Engineer: The target's only tryptophan sits on a strand in the binding site. What protein is this?

Analyst: A phage antirepressor KilAC domain-containing protein from Alistipes putredinis. Every structure and binding effect here is computed, not measured in a laboratory.

Engineer: The target sequence is: MVVKENDSPEIIMARALQIANETIERSKQRVQILEGENSHLQEQNRILAPKAQYTDEVLQSTSTYTLTQIAHDLGLRSVHALTRILMEKKMLYRQSGQWQPTAKVADKGYFDTRTAKFVKSDNTIGTSMTTVITESGRQFLHSLIGKEVSL

Our starting minibinder is: DLLDYLDIALIVLIAIGATKKEIKRTKKLIKKIRKNEETEKDEDEFYELGDEAFRASGKPDEELDQFTNQLWDFFELLPRERKLAAAQ

Co-folded model of the target and the binder:
Amino acid sequence: MVVKENDSPEIIMARALQIANETIERSKQRVQILEGENSHLQEQNRILAPKAQYTDEVLQSTSTYTLTQIAHDLGLRSVHALTRILMEKKMLYRQSGQWQPTAKVADKGYFDTRTAKFVKSDNTIGTSMTTVITESGRQFLHSLIGKEVSL
Amino acid sequence: DLLDYLDIALIVLIAIGATKKEIKRTKKLIKKIRKNEETEKDEDEFYELGDEAFRASGKPDEELDQFTNQLWDFFELLPRERKLAAAQ
């Protein structure tokens, strides 16, 4: 990792996050090969399958919230505390580096997708789709989780 | 090498302006992880340090989510890599 150039802190952070992703992906591929599992193809297939089955029952999502916003609203100490709870309750699962709603809750209108922008290591703007929580989801999660963590 | 991630994660926290206390605690956690001595509470603390540092930095929530997702993948892979290394 070379960070002694005149790069701004934003570029240094973006480069570090990219290198971290590459480090993790190489290890994931190595572990999967040694365990005899081909999850790279499974991840690609799952991403395509949800998109192919996506209906346009959309969506007049009036406002959406990030997982981080909801975790903080609920008084949780980290966004990971929220995703752990949702995974344990079978509401989210992890696929291709993203949290996805399970079939149990996918049709209930609690989750949506937002385009997120970020600064790439070459100082250009990248985009990705990210899972967000609707107002209906926010109200549901406050009812479900808010009593468990409030004092 | 998967453990190289730990130094990179520290660089991310430094780059976003983590406090001296946050950096010191992160370095202690990294030492425990390199020695295979981390507990579930240590893992939780790593996530919380990331959340605190990113929240204070004013960075978009999506960047914290990216950091958190990488740390999740790291902690999922770590015991699997340790098991494979022990089999050598």
């Amino acid at each position: 990792m070379v960070v002694k150039e005149n790069d701004s802190p934003e570029i240094i952070m973006a480069r570090a996050l990219q290198i971290a992703n590459e480090t993790i992906e190489r290890s994931k591929q190595r572990v999967q090969i040694l365990e005899g599992e081909n999850s790279h193809l499974q991840e690609q297939n799952r991403i395509l399958a949800p998109k192919a089955q996506y209906t346009d029952e959309v969506l007049q999502s009036t406002s959406t919230y990030t997982l981080t916003q909801i975790a903080h609203d609920l008084g949780l100490r980290s966004v990971h505390a929220l995703t752990r709870i949702l995974m344990e309750k079978k509401m989210l699962y992890r696929q291709s580096g993203q949290w996805q709603p399970t079939a149990k809750v996918a049709d209930k209108g609690y989750f949506d997708t937002r385009t997120a922008k970020f600064v790439k290591s070459d100082n250009t703007i990248g985009t990705s789709m990210t899972t967000v929580i609707t107002e209906s989801g926010r109200q549901f999660l406050h009812s479900l989780i808010g009593k468990e963590v409030s004092l | 090498d998967l453990l190289d991630y730990l130094d990179i994660a520290l660089i991310v926290l430094i780059a976003i302006g983590a406090t001296k206390k946050e950096i010191k605690r992160t370095k202690k956690l990294i030492k425990k992880i390199r020695k295979n001595e981390e507990t579930e509470k240590d893992e939780d603390e790593f996530y919380e340090l990331g959340d605190e540092a990113f929240r204070a930095s004013g960075k978009p929530d999506e960047e914290l989510d990216q950091f958190t997702n990488q740390l999740w993948d790291f902690f999922e892979l770590l015991p699997r890599e340790r098991k494979l290394a022990a089999a050598q």

Mutations are always in the binder. Take V12→I/D44→T: V12 in helix 1 rests on target A16 and L17, and D44 in helix 3 pairs with target R84. In the model, does the complex tighten or loosen?

Analyst: Neither. I12 keeps both contacts, while T44 loses the salt bridge, which appears dispensable. The start remains our working design.

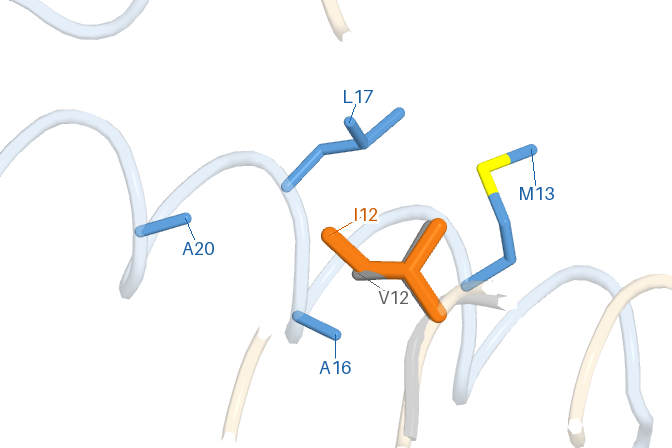
V12→I beside target A16 and L17, with the old side chain gray, the new one orange and the target blue. Dashes in these pictures mark polar contacts in a single prediction; the text goes by what most predictions agree on, which may be fewer bonds.

Engineer: E48 forms a salt bridge with target R77, and N69 in helix 4 hydrogen-bonds to target R94 and W99. What happens with E48→Q/N69→E?

Analyst: Predicted binding gets weaker, so we drop it. E69 gains a salt bridge to R94 but loses the W99 hydrogen bond, and neutral Q48 only leans on R77. Either loss could be responsible.

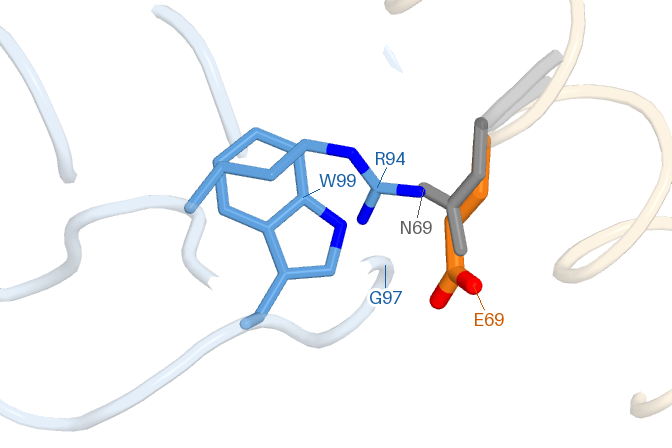
N69→E with target R94, G97 and W99.

Engineer: R55 lies against target H72 and hydrogen-bonds to it. Does R55→T strengthen or weaken the complex?

Analyst: Neither, by prediction. The short threonine hardly reaches H72, suggesting that this contact contributes little. We keep R55.

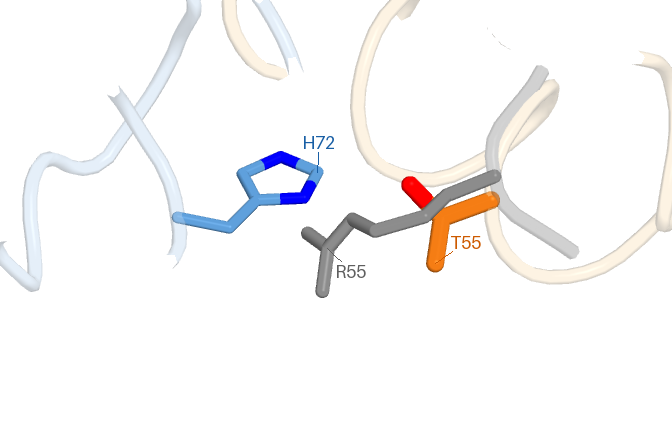
R55→T with target H72.

Engineer: Loop residue K59 pairs with target E10, and both it and E63 touch target M13. Does K59→R/E63→Y tighten or loosen things?

Analyst: It tightens the modelled complex and becomes the working design. R59 keeps the lysine's contacts, while Y63 touches both M13 and target F118. An aromatic ring probably suits those nonpolar neighbors better than a carboxylate, though neither mutation is tried alone.

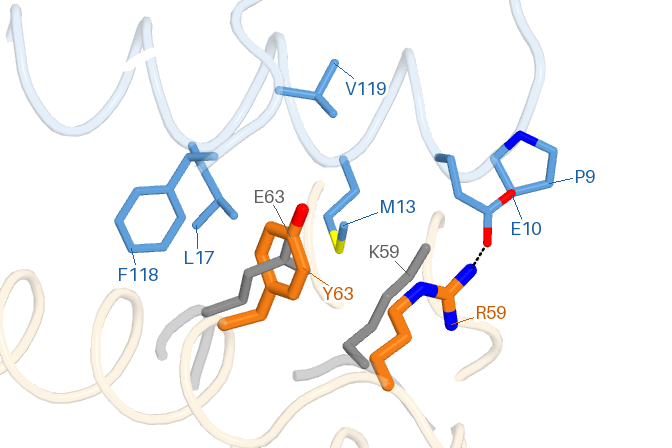
K59→R/E63→Y with target E10, M13, L17 and F118.

Engineer: L64 in helix 4 sits against target T68 and V79. What if we go with L64→N?

Analyst: Predicted binding improves, and we carry it forward. N64 gives up that packing and hydrogen-bonds to target T68. The threonine's hydroxyl likely prefers a polar partner, and the gain comes despite a few lost contacts elsewhere.

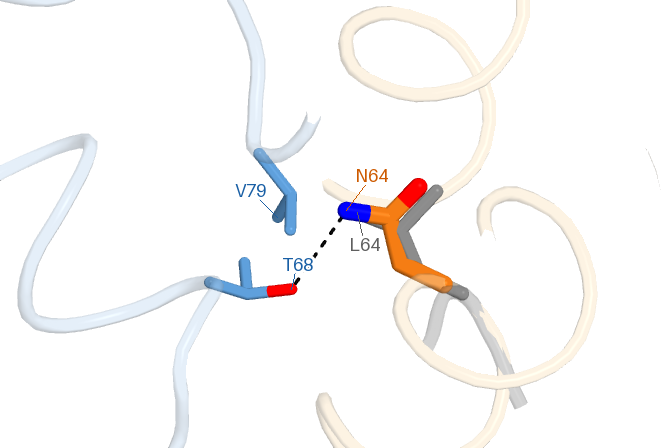
L64→N with target T68 and V79.

Engineer: Y47 touches target H80, while D61 hydrogen-bonds to target T66 and touches target T68. Is the complex stronger or weaker with Y47→F/D61→N?

Analyst: Neither in the model, so we leave both out. The new residues make the same contacts, suggesting that neither the tyrosine's hydroxyl nor the aspartate's charge is essential.

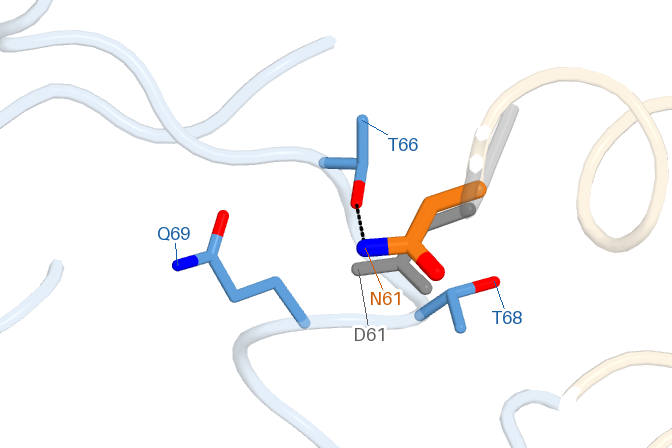
D61→N with target T66, T68 and Q69.

Engineer: L2 rests on target S27, and D44 has its bridge to R84. Does L2→M/D44→E tighten or loosen the complex?

Analyst: The modelled complex is about as tight as before. M2 still touches S27, and the longer E44 keeps the bridge while adding a hydrogen bond to target H80, without evident benefit. The working design stands.

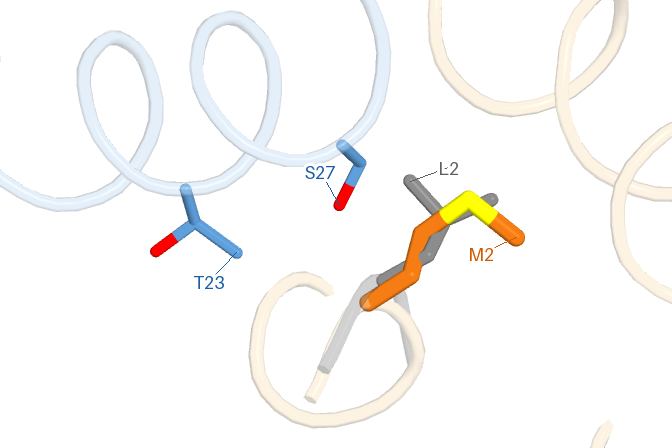
L2→M with target T23 and S27.

Engineer: R55 now just leans on H72, while D73 in helix 4 touches target I24 and pairs with R94. What does R55→K/D73→R do?

Analyst: Binding is predicted to weaken, so it is discarded. K55 stays on H72. R73 bonds to target N21 and E25 but loses R94, and binder N69 loses several contacts with R94 and W99. Since position 55 tolerates threonine, I suspect the new positive charge near R94, but the pairing leaves that unproven.

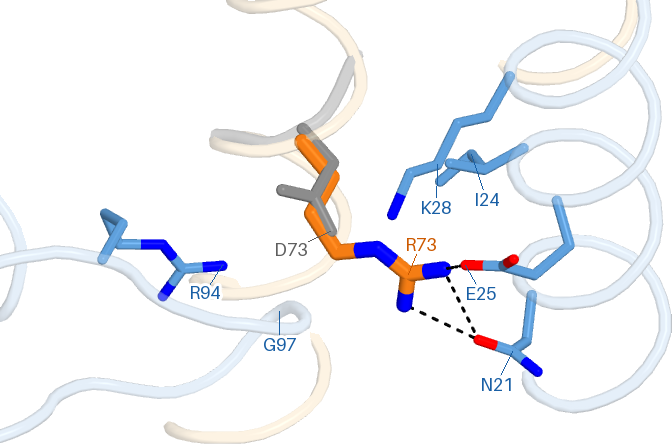
D73→R with target N21, I24, E25, K28 and R94.

Engineer: E62 pairs with target R114, as D44 does with R84. Does D44→E/E62→D strengthen or weaken the complex?

Analyst: The prediction is roughly level, and neither is kept. Both bridges survive, E44 again reaches H80, and D62 touches target A116 and F118. Either length of acid seems to serve.

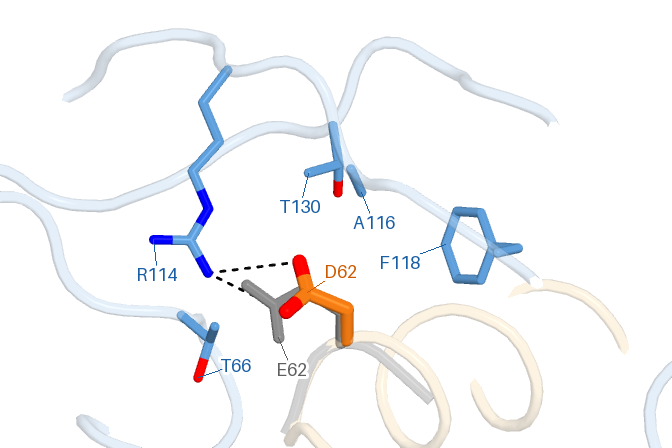
E62→D with target R114, A116 and F118.

Engineer: Back to D73, against I24 and R94. Is the complex tighter or looser with D73→S?

Analyst: Neither, as modelled, so D73 stays. Serine still touches I24 and replaces the R94 salt bridge with a hydrogen bond. Losing the acid alone therefore seems insufficient to explain the arginine mutant's result.

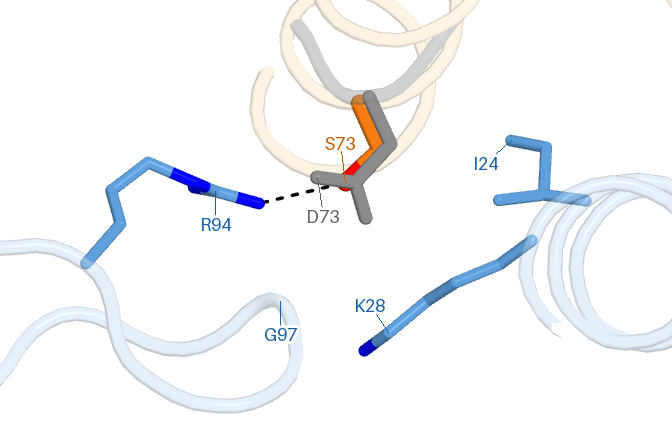
D73→S with target I24, K28 and R94.

Engineer: Q66 lies on target L17. What happens to binding with Q66→M?

Analyst: Nothing really, in the prediction. Methionine might be expected to suit a leucine, but it finds no lasting contact with the target. We retain Q66.

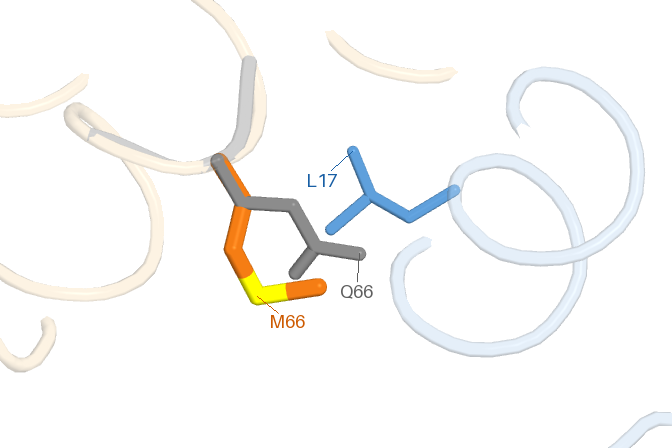
Q66→M with target L17.

Engineer: L84, late in helix 4, covers target V31, L34 and E35. Does D44→E/L84→V, which also changes the partner of R84, make the complex stronger or weaker?

Analyst: Neither is predicted, and we pass on it. E44 contacts R84 and H80 as before, while the smaller V84 reaches only L34. Packing at this end may be forgiving.

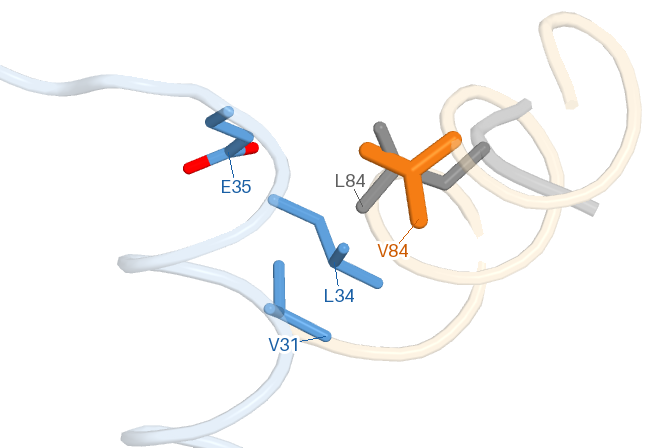
L84→V with target V31, L34 and E35.

Engineer: Does V12→I alone, at the contact with A16 and L17, tighten or loosen the complex?

Analyst: The modelled complex is essentially unchanged. The extra carbon fits but finds no new partner, so valine stays.

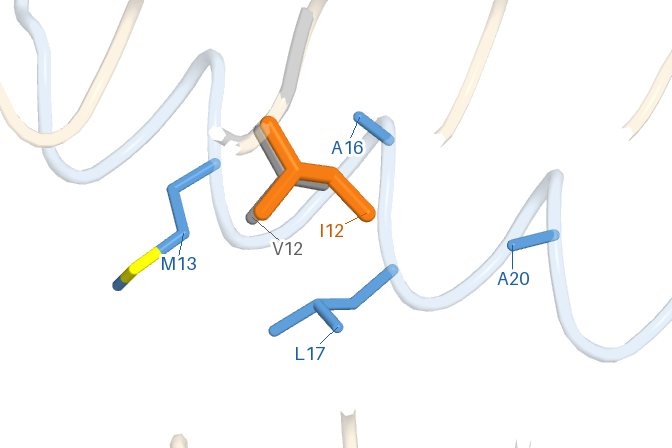
V12→I with target M13, A16, L17 and A20.

Engineer: In the working design, E81 forms a salt bridge with target R30. What about E81→K?

Analyst: Predicted binding holds about steady. K81 has no stable target contact, and neighboring binder R80 loses its bridge to E35. Binder D73 gains one to target K28, which might compensate. We keep E81.

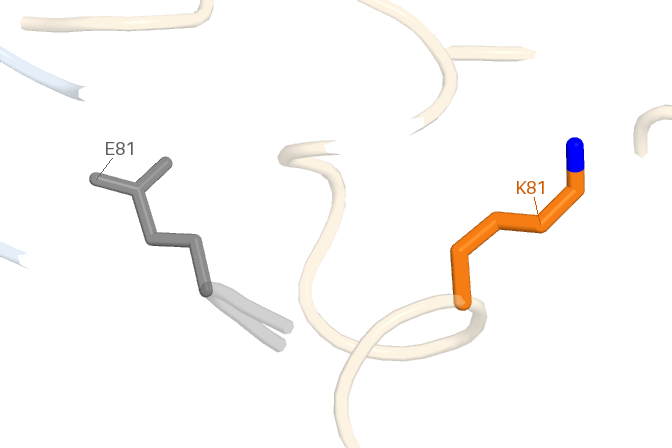
E81→K, with the old binder laid onto the new pose and no target residue near enough to draw.

Engineer: D1 only grazes target T23, S27 and R30, while W72 in helix 4 packs against target M87, R94 and W99. Does D1→S/W72→E strengthen or weaken the complex?

Analyst: It strengthens it in the model and becomes the working design. S1 remains marginal. E72 leaves M87, stays against R94 and W99, and hydrogen-bonds to H80. An acid plausibly suits this basic neighborhood better than a bulky ring, though the two mutations aren't separated.

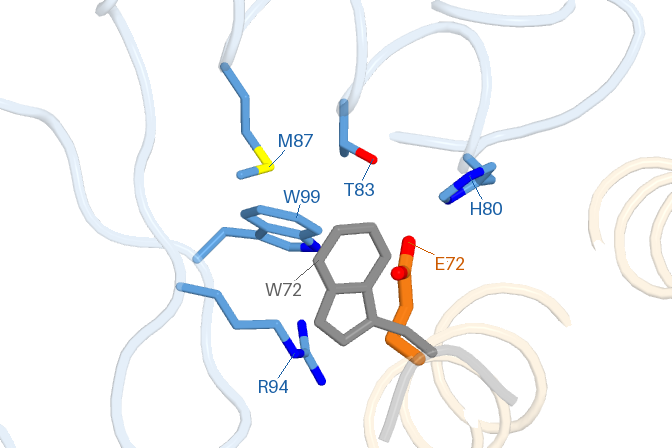
W72→E with target H80, M87, R94 and W99.

Engineer: E40 just brushes R84, and Y47 rests on H80. Does E40→M/Y47→R tighten or loosen the complex?

Analyst: It loosens the predicted complex, so we reject it. M40 makes no lasting contact and R47 still touches H80, while binder D61 loses its hydrogen bond to T66. Removing an acid and adding a base near target R84 may be electrostatically costly, but either mutation could be to blame.

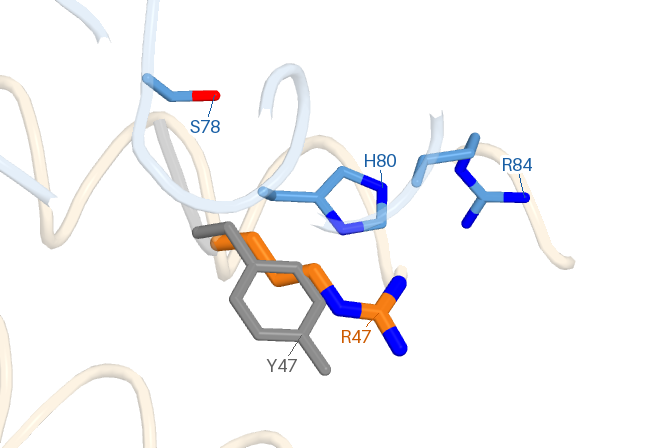
Y47→R with target S78, H80 and R84.

Engineer: A15 sits on target I12 and M13, and L84 on V31, L34 and E35. What happens if we go with A15→S/L84→V?

Analyst: Computed binding is roughly unchanged, and neither is adopted. Serine is small enough to keep alanine's contacts, and V84 again touches only L34.

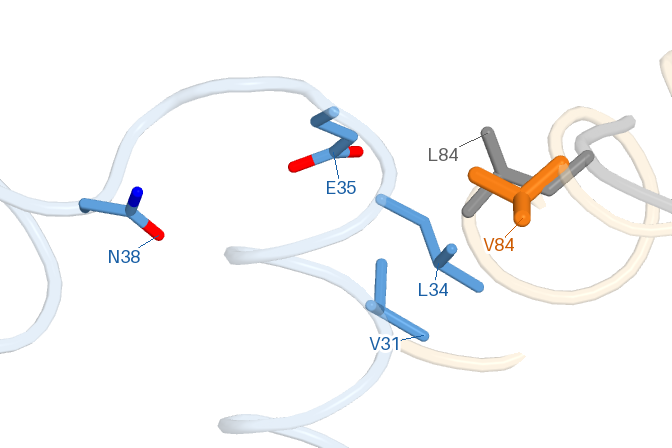
L84→V with target V31, L34 and E35.

Engineer: Which design comes out best overall?

Analyst: The one carrying D1→S/K59→R/E63→Y/L64→N/W72→E. It is predicted to bind far better than the start, with a confidently modelled interface.

Its sequence is: SLLDYLDIALIVLIAIGATKKEIKRTKKLIKKIRKNEETEKDEDEFYELGDEAFRASGRPDEYNDQFTNQLEDFFELLPRERKLAAAQ

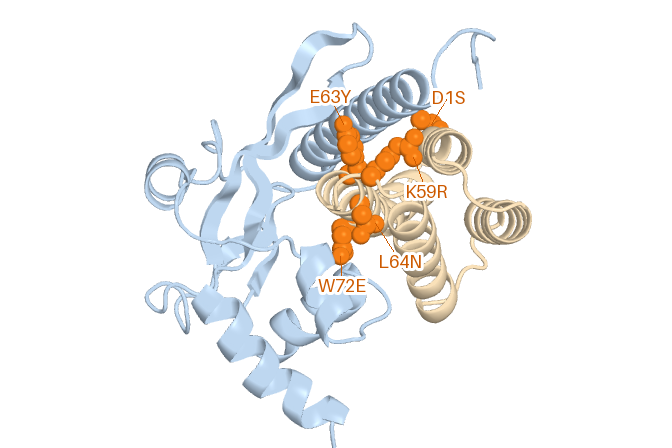
The whole final complex, with the target pale blue, the binder pale orange and the side chains that differ from the start as orange spheres.

Engineer: So what does this target want from a binder?

Analyst: The predictions favor nonpolar packing along its long first helix, from I12 to L34, supplied by binder Y5, I8, V12, A15, I16, L77 and L84. They also favor an aromatic at binder 63, together with arginine at 59 facing target E10. In the final model, Y63 spans target M13, L17 and F118 and hydrogen-bonds to the V119 backbone.

Elsewhere they favor polar partners. Asparagine at binder 64 facing target T68 is the clearest case, being the only gain from a single mutation. Glutamate at binder 72, beside target H80, R94 and W99, belongs to another improved mutant. Binder 73 accepts aspartate or serine next to R94, while positions 44, 55, 66 and 84 appear tolerant.

The models argue against changing binder E48 and N69 together to glutamine and glutamate, and against arginine at 47 or 73 near the target's basic residues, though each warning comes from a double mutant. Extra contacts alone do not reliably improve predicted binding; matching the local chemistry appears to matter more.